The target is a DUF4325 domain-containing protein from Pseudomonadota.

Target sequence: MSDVFLAKEFSRHPAGRYKKDGPYSGELFREKYLIPAVDHREAIVVHLDGARGYGSSFLEEAFGGLVRMYSKETVEKFILLDSRDDNLLQRIKSYMQNAKGSDTSPKTRWFGV

Starting nanobody, numbered sequentially along the chain: QVQLVETGGGLVQTGGSLRLSCKASGRTYLIKAMGWFRQAPGKERDFVAKISWLLDTTTYADSVKGRFTISRDNASNMVYLLMNNLKPEDTAVYYCAAPVLVRGRGGGLEEKDYWGQGTQVTVSS

This is the structural model for those sequences.
Amino acid sequence: MSDVFLAKEFSRHPAGRYKKDGPYSGELFREKYLIPAVDHREAIVVHLDGARGYGSSFLEEAFGGLVRMYSKETVEKFILLDSRDDNLLQRIKSYMQNAKGSDTSPKTRWFGV
Amino acid sequence: QVQLVETGGGLVQTGGSLRLSCKASGRTYLIKAMGWFRQAPGKERDFVAKISWLLDTTTYADSVKGRFTISRDNASNMVYLLMNNLKPEDTAVYYCAAPVLVRGRGGGLEEKDYWGQGTQVTVSS
Repeated sequence: MSDVFLAKEFSRHPAGRYKKDGPYSGELFREKYLIPAVDHREAIVVHLDGARGYGSSFLEEAFGGLVRMYSKETVEKFILLDSRDDNLLQRIKSYMQNAKGSDTSPKTRWFGV
Repeated sequence: QVQLVETGGGLVQTGGSLRLSCKASGRTYLIKAMGWFRQAPGKERDFVAKISWLLDTTTYADSVKGRFTISRDNASNMVYLLMNNLKPEDTAVYYCAAPVLVRGRGGGLEEKDYWGQGTQVTVSS
């Protein structure tokens, strides 16, 4: 299990959806930290506090984009979020819930259900 | 590093309602899911309901579908079990449980189950 402190290790000013939008986009954060965690099957804790704020395009591309690439079940295995900002956590949850990912996820569930 | 505390158990008449609460504290961002199990005297501990931590996906045992509702308050790290139309066969000790990600001995990823102390629910005829 690994940790990323987004404000310290990526940017205090994350912004933009795609890499063409700037140096600290949601696409870049996903590629640098989130995709490697999923591909290597190593859980990552994303510590979100300390940034100046998060735009909707950043969050949707980083986290919603991850669901689009894999599945909701796969993302739940490897991505954990830490923040004191509950509204931020709910925004991220909403983007991931609304993202259109594969529905053919493996049947690996806690307590066999 | 995670603690679970249940409240809300008690005595209720058949057809009544009760809401159980479970508060998670500590490193709650490592929780994968939270759920409820129950154990009647002389029986094994049975699954009741669970909710996933990241996406709030709910799952219910067939015996409680349509009567029980699991829900979560993100702000307070609370999980609730609303039990409606209670029956004598729902009488049990109810346990809150959470699988939590931990570092294994080899540095690998493991899940460890954390349990609350249990709360008694008694449904009278």

All structures and binding outcomes described here are computed predictions, not measurements.

## Mutant 1

Two CDR3 swaps are combined: Pro99 to Glu and Asp113 to Tyr. Pro99 rests on target Trp110, and Asp113 hydrogen-bonds to it. In summary, the prediction is an improvement, and the mutant becomes the parent. Neither new residue holds a lasting contact, while binder Lys32 gains target Lys77 and binder Ala75 leaves target Asp86. These changes do not explain the gain or single out either swap.

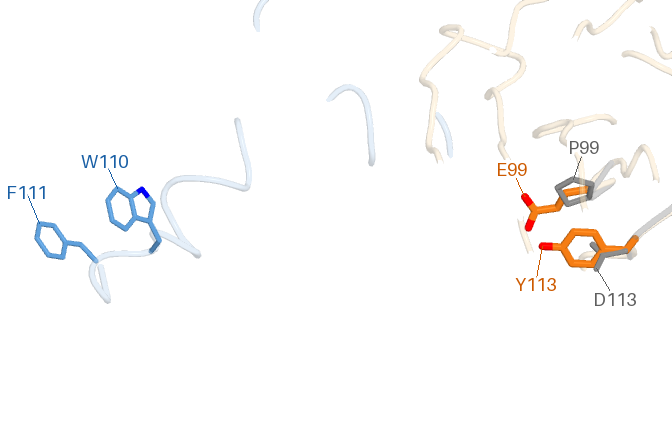
Pro99 to Glu and Asp113 to Tyr near target Trp110 and Phe111, with old side chains gray, new ones orange and target residues blue. The close-ups each come from a single predicted structure, whose polar contacts are dashed; a bond that most other predictions lack is treated as absent in the text.

## Mutant 2

Lys32 to Arg in CDR1 accompanies Leu54 to Ala in CDR2. Lys32 lies against target Lys77 and hydrogen-bonds to its backbone, while Leu54 contacts target Glu76, Leu81 and Met96. Our model estimates that the pair greatly diminishes binding, and the parent stays. No reliable binding arrangement emerges. Removing most of a leucine from a largely hydrophobic patch could be responsible, but so could the arginine.

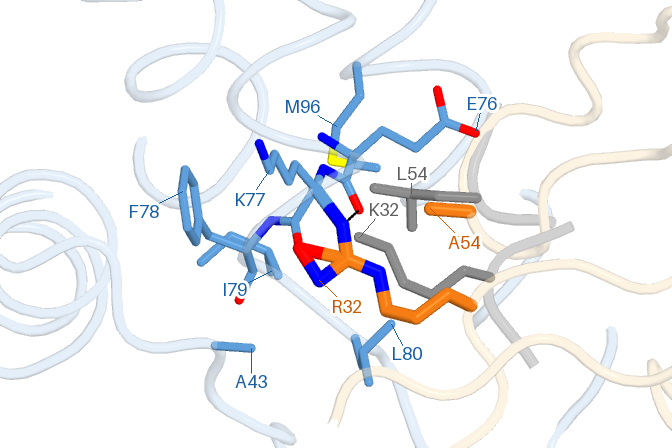
Lys32 to Arg and Leu54 to Ala, with target Glu76, Lys77, Leu80 and Met96.

## Mutant 3

Leu101 to Ala shortens a CDR3 side chain that leans on target Leu80. The predicted consequence is strengthened binding, and the swap is kept. Ala101 only grazes target Met1 and Leu80, binder Tyr29 leaves target His47, and binder Leu109 leaves Met1. A gain despite lost contacts suggests that a smaller residue lets the loop settle more comfortably.

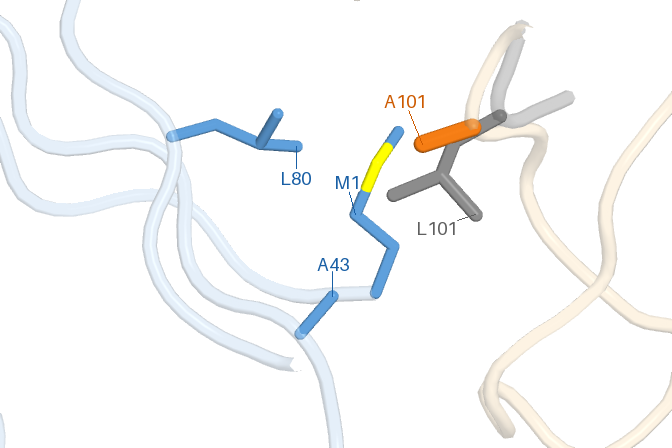
Leu101 to Ala, with target Met1, Ala43 and Leu80.

## Mutant 4

Leu54 to Phe is paired with Gly107 to Ser in CDR3. Leu54 sits against target Val75, Glu76, Leu81 and Met96, and Gly107 brushes target Glu42. The computed result is a setback, and the pair is dropped. The binder shifts, with Phe54 meeting target Leu81, Leu89, Ile92, Lys93 and Met96, and Ser107 making no persistent contact. Binder Asp56 no longer rests on Lys93. The ring may displace CDR2, although the serine's effect cannot be separated.

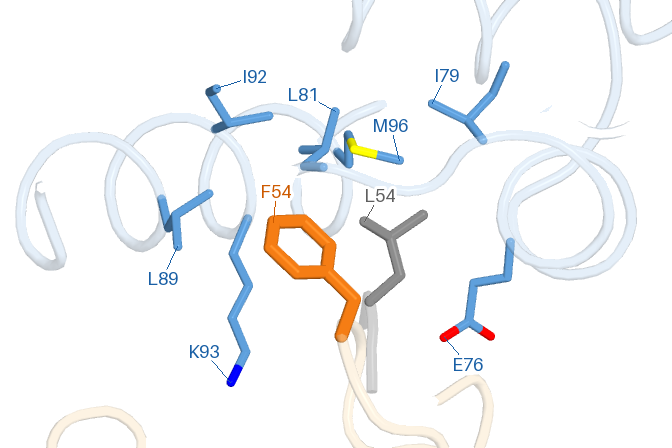
Leu54 to Phe, with target Glu76, Leu81, Leu89, Ile92, Lys93 and Met96.

## Mutant 5

Asp56 to Pro replaces a CDR2 residue that lies against target Lys93 and forms a salt bridge with it. Our model estimates sharply diminished binding, so Asp56 stays. Pro56 merely skims target Gln97. Binder Leu54 loses target Val75, and binder Leu55 loses its packing and backbone hydrogen bond with target Glu76. Proline probably both removes a useful charge pair and distorts the loop.

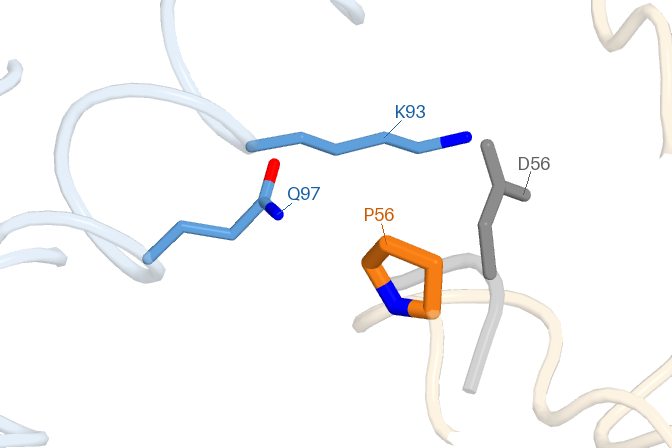
Asp56 to Pro, with target Lys93 and Gln97.

## Mutant 6

Ser52 to Ile removes a CDR2 hydroxyl that hydrogen-bonds to target Glu76. The expected consequence is preserved binding, and the parent is retained. Ile52 rests against Glu76, while the backbone bond from binder Leu55 to that residue disappears. Packing may compensate, so the serine's hydrogen bond seems replaceable.

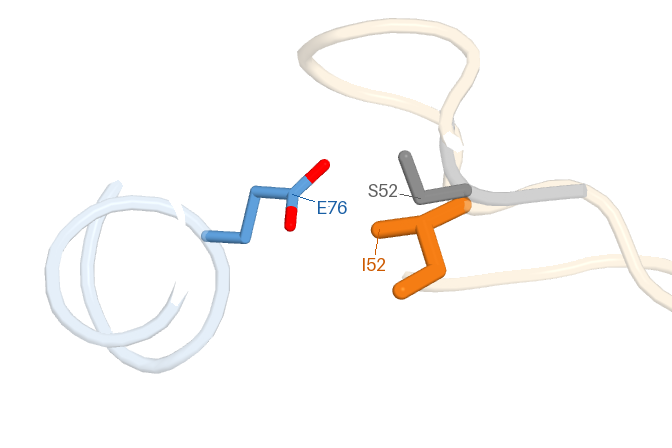
Ser52 to Ile, with target Glu76.

## Mutant 7

Ala101 to Ile enlarges the residue that lightly touches target Met1 and Leu80. In summary, the model predicts a setback, and alanine stays. Ile101 contacts Leu80, and binder Tyr29 regains target His47. As with the original leucine, the extra bulk appears to cost more than its hydrophobic contact returns.

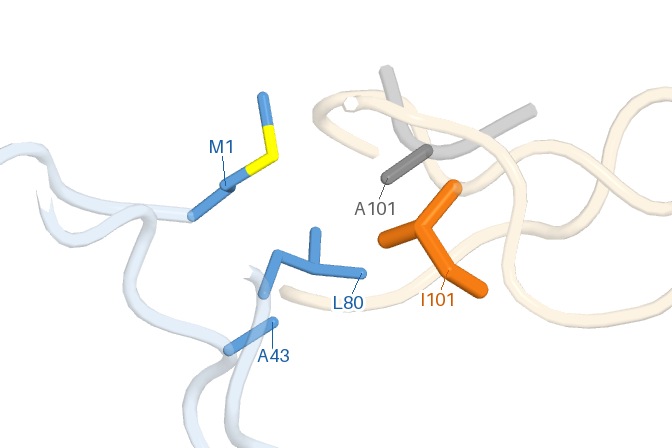
Ala101 to Ile, with target Met1, Ala43 and Leu80.

## Mutant 8

Ser52 to Asn and Leu54 to Arg both alter CDR2. Ser52 hydrogen-bonds to target Glu76, and Leu54 nestles among target Val75, Glu76, Leu81 and Met96. Our model estimates that binding is greatly diminished, and neither swap is kept. The complex cannot be placed with confidence. A long, charged arginine plausibly suits this nonpolar patch poorly, but the asparagine may contribute.

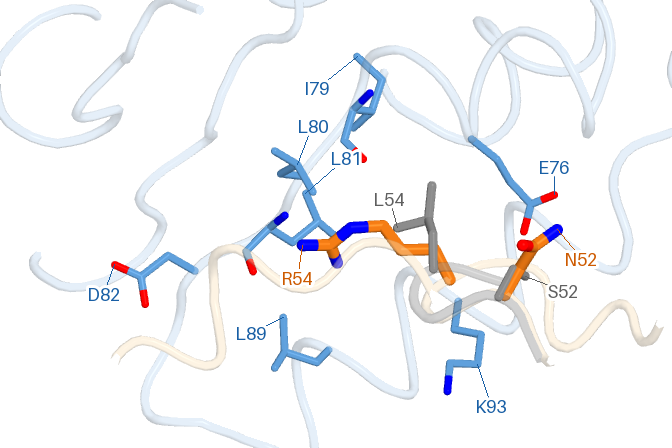
Ser52 to Asn and Leu54 to Arg, laid onto the parent's pose, with target Glu76, Ile79, Leu81 and Lys93.

## Mutant 9

Leu55 to Ile changes the branching of a CDR2 residue that contacts target Lys72, Glu76 and Met96, and whose backbone hydrogen-bonds to target Glu76 and Gln97. The predicted consequence is preserved binding, and Leu55 stays. Ile55 keeps the packing and extends it to Gln97, but loses the backbone bond to Glu76. An aliphatic residue of equal size seems to serve about as well.

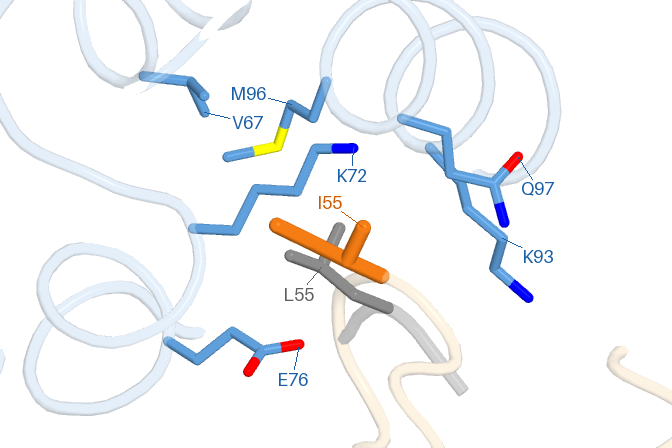
Leu55 to Ile, with target Lys72, Glu76, Met96 and Gln97.

## Mutant 10

Met34 to Val alters a CDR1 residue with no sustained target contact. The computed result is an improvement, and the mutant becomes the parent. Val34 also stays clear of the target, so contacts offer no explanation. This position usually faces the nanobody core, and valine might help position the loop from there.

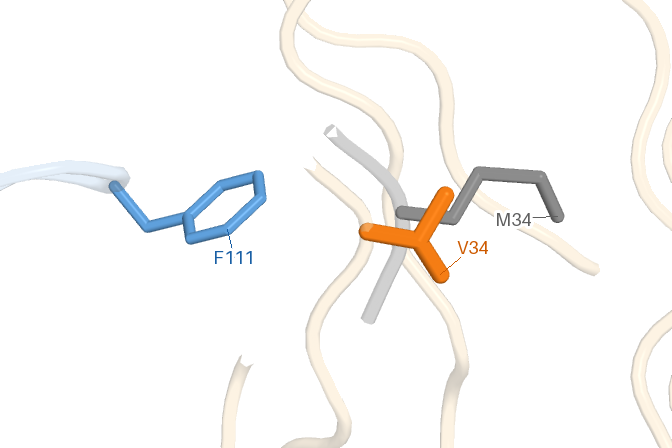
Met34 to Val, with target Phe111.

## Mutant 11

Thr58 to Asp adds a negative charge at a CDR2 position that does not engage the target. Our model estimates essentially no change in binding, and Thr58 stays. Asp58 is likewise unengaged, consistent with a tolerant position. Framework Asn74 gains hydrogen bonds to target Gln90 and Lys93 without evident benefit.

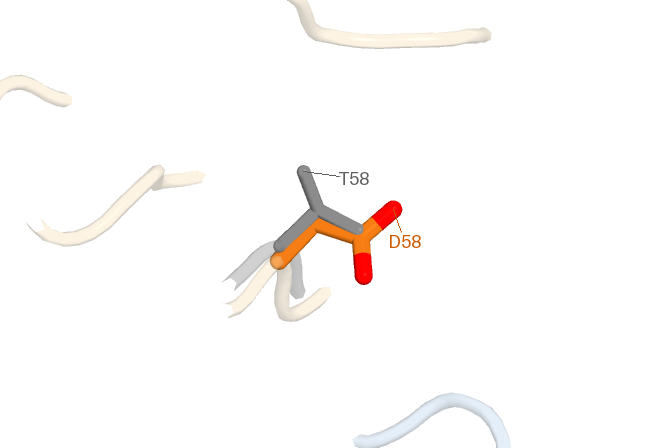
Thr58 to Asp, with no target residue close enough to be drawn.

## Mutant 12

Lys50 to Leu removes a positive charge in CDR2, where the parent's lysine has no stable target contact. The predicted consequence is strengthened binding, and the swap is carried forward. Leu50 and binder Ser52 now lie against target Trp110, binder Leu54 reaches target Ile79, and binder Glu99 hydrogen-bonds to the backbone of target Phe111. Leucine probably gives the tryptophan ring a better nonpolar seat than lysine does.

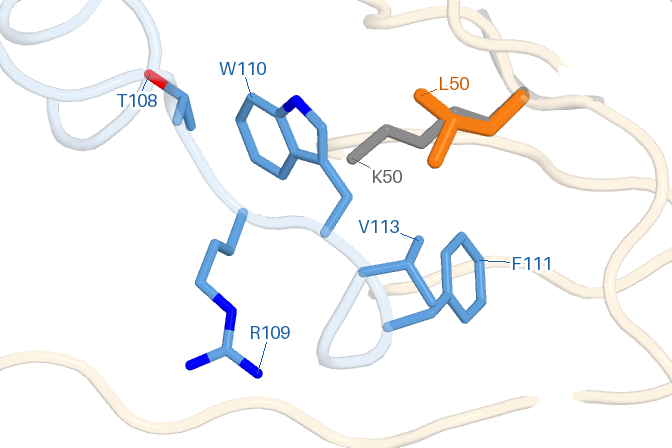
Lys50 to Leu, with target Trp110, Phe111 and Val113.

## Mutant 13

Leu55 to Val is combined with Arg103 to Ile in CDR3. Leu55 contacts target Lys72, Glu76 and Met96, with a backbone bond to target Gln97. Arg103 rests on target Met1 and forms a salt bridge with target Asp3. In summary, the prediction is a setback, and the parent stays. Val55 retains Glu76 and Gln97 but loses Lys72 and Met96, and Ile103 retains only Met1. Binder Thr57 also loses its hydrogen bond to Glu76. Either the reduced packing or the missing salt bridge could account for the decline.

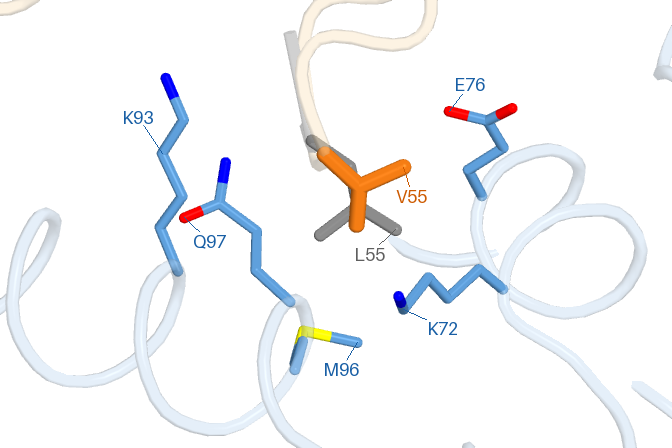
Leu55 to Val, with target Lys72, Glu76, Met96 and Gln97.

## Mutant 14

Tyr113 to Phe removes the hydroxyl from a binder ring that by now rests against target Phe111. Our model estimates that binding is about the same, and tyrosine is retained. Phe113 keeps the contact, suggesting that the hydroxyl adds little.

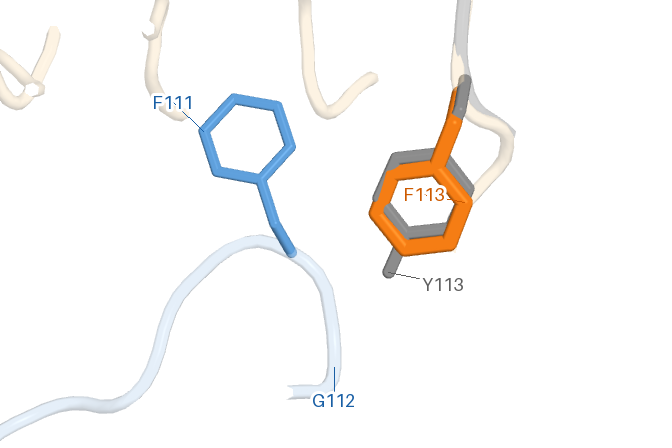
Tyr113 to Phe, with target Phe111 and Gly112.

## Mutant 15

Ala101 to Leu restores the starting residue where alanine skims target Met1 and Leu80. The expected consequence is weakened binding, and alanine stays. Leu101 makes only glancing contact with target Met1, Ala43, Lys77 and Leu80. Binder Lys32 gains target Leu80 and a bond to the Glu76 backbone, but binder Leu54 loses target Ile79. The larger side chain may nudge neighboring loops without finding a snug fit itself.

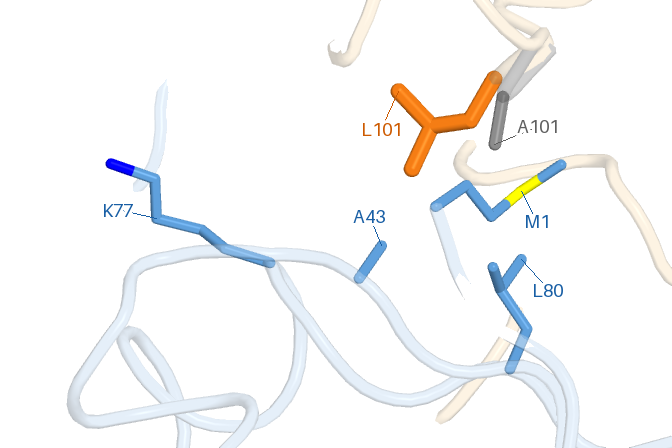
Ala101 to Leu, with target Met1, Ala43, Lys77 and Leu80.

## Mutant 16

Ser52 to Tyr places a ring where serine hydrogen-bonds to target Glu76 and touches target Trp110. The computed result is a large setback, and Ser52 stays. Tyr52 lies against Glu76 but loses the hydrogen bond and Trp110. Binder Lys32 also leaves Trp110, binder Leu54 leaves target Ile79, and binder Glu99 loses its bond to target Phe111. Because isoleucine is tolerated in an earlier parent, crowding is a likelier cause than the missing serine hydrogen bond.

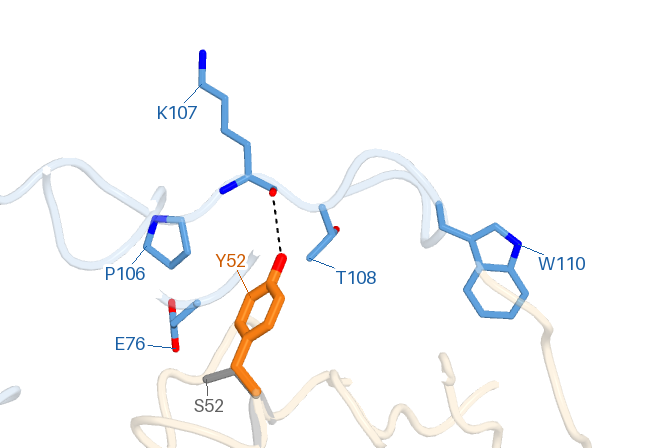
Ser52 to Tyr, with target Glu76, Pro106, Lys107, Thr108 and Trp110.

## Mutant 17

Ala101 to Tyr introduces an aromatic residue where alanine lightly touches target Met1 and Leu80. Our model estimates diminished binding, and the swap is dropped. Tyr101 contacts target Ala43 instead. Binder Lys32 gains Leu80 and bonds to the backbone of target Glu76 and Ile79, while binder Leu54 loses Ile79. The rearrangement resembles that with leucine and again suggests that bulk is unfavorable here.

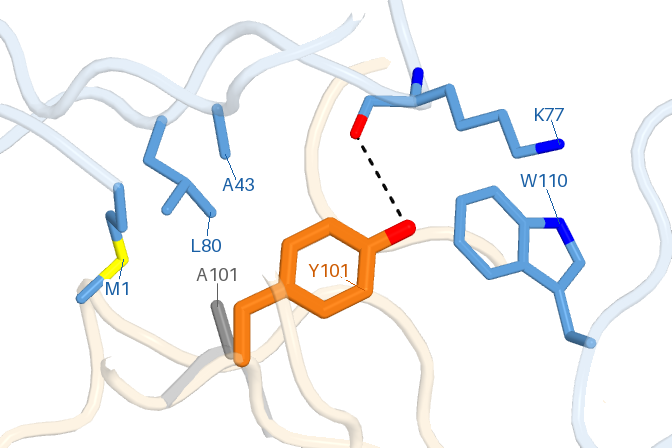
Ala101 to Tyr, with target Met1, Ala43, Lys77, Leu80 and Trp110.

## Mutant 18

Leu54 to Val accompanies Arg103 to Lys. Leu54 contacts target Glu76, Ile79, Leu81 and Met96, while Arg103 touches target Met1 and pairs with target Asp3. The predicted consequence is weakened binding, and the parent stays. Lys103 preserves the arginine's interactions, whereas Val54 reaches only Met96. This points toward valine being too short, although neither swap is tested alone.

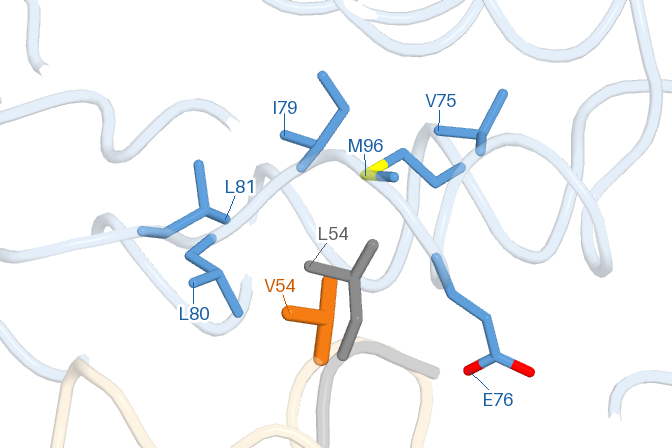
Leu54 to Val, with target Glu76, Ile79, Leu81 and Met96.

## Mutant 19

Leu109 to Val shortens a CDR3 residue that leans on target Phe78. In summary, the prediction is a neutral change, and Leu109 stays. Val109 maintains the contact, so a smaller aliphatic side chain appears sufficient.

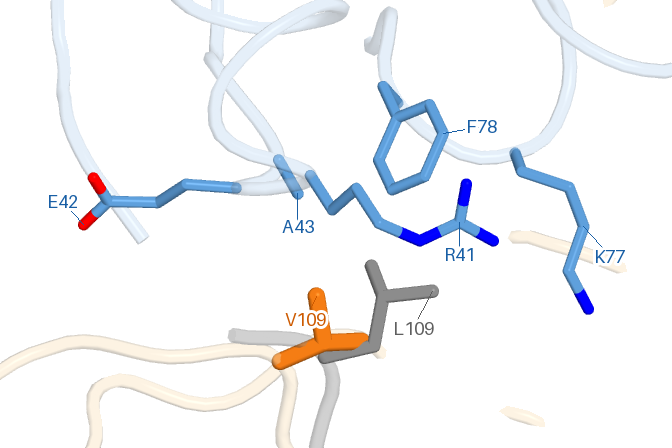
Leu109 to Val, with target Ala43, Lys77 and Phe78.

## The final design

Mutant 12 is the best design overall, carrying Met34 to Val, Lys50 to Leu, Pro99 to Glu, Leu101 to Ala and Asp113 to Tyr. It is predicted to bind far better than the starting nanobody, with a confidently modelled interface.

Final sequence: QVQLVETGGGLVQTGGSLRLSCKASGRTYLIKAVGWFRQAPGKERDFVALISWLLDTTTYADSVKGRFTISRDNASNMVYLLMNNLKPEDTAVYYCAAEVAVRGRGGGLEEKYYWGQGTQVTVSS

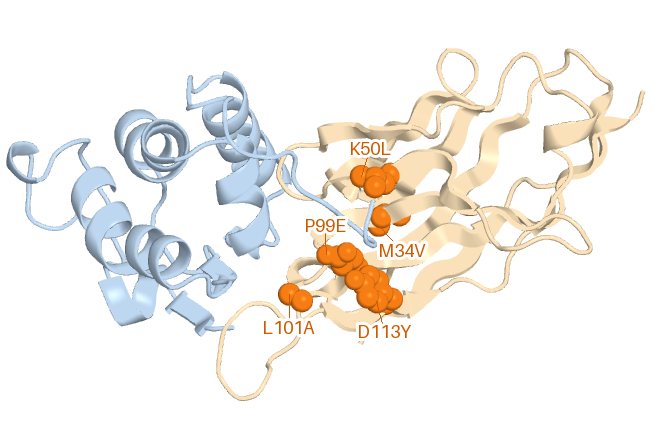
The final complex, with the target pale blue, the binder pale orange and side chains that differ from the start as orange spheres.

## What the predictions favor

The predictions favor a CDR2 that fits closely against the target's helical surface. Leucine at binder position 54 reaches target Glu76, Ile79, Leu81 and Met96, and every replacement fares worse, though always alongside another swap. Position 55 accepts leucine or isoleucine against target Lys72 and Met96. Aspartate at 56 pairs with target Lys93, and position 52 takes serine or isoleucine beside target Glu76.

Around target Trp110 and Phe111, the models favor a largely nonpolar seat, with leucine at binder position 50 and tyrosine or phenylalanine at 113. Binder Glu99 adds a hydrogen bond to the Phe111 backbone. Elsewhere, alanine is preferred at 101, valine improves on methionine at 34, and leucine or valine at 109 suits target Phe78. Arginine or lysine at 103 can pair with target Asp3, although that bridge's value is not isolated.

The clearest things to avoid are proline at binder position 56, tyrosine at 52 and bulky residues at 101, where additional contact does not bring stronger predicted binding.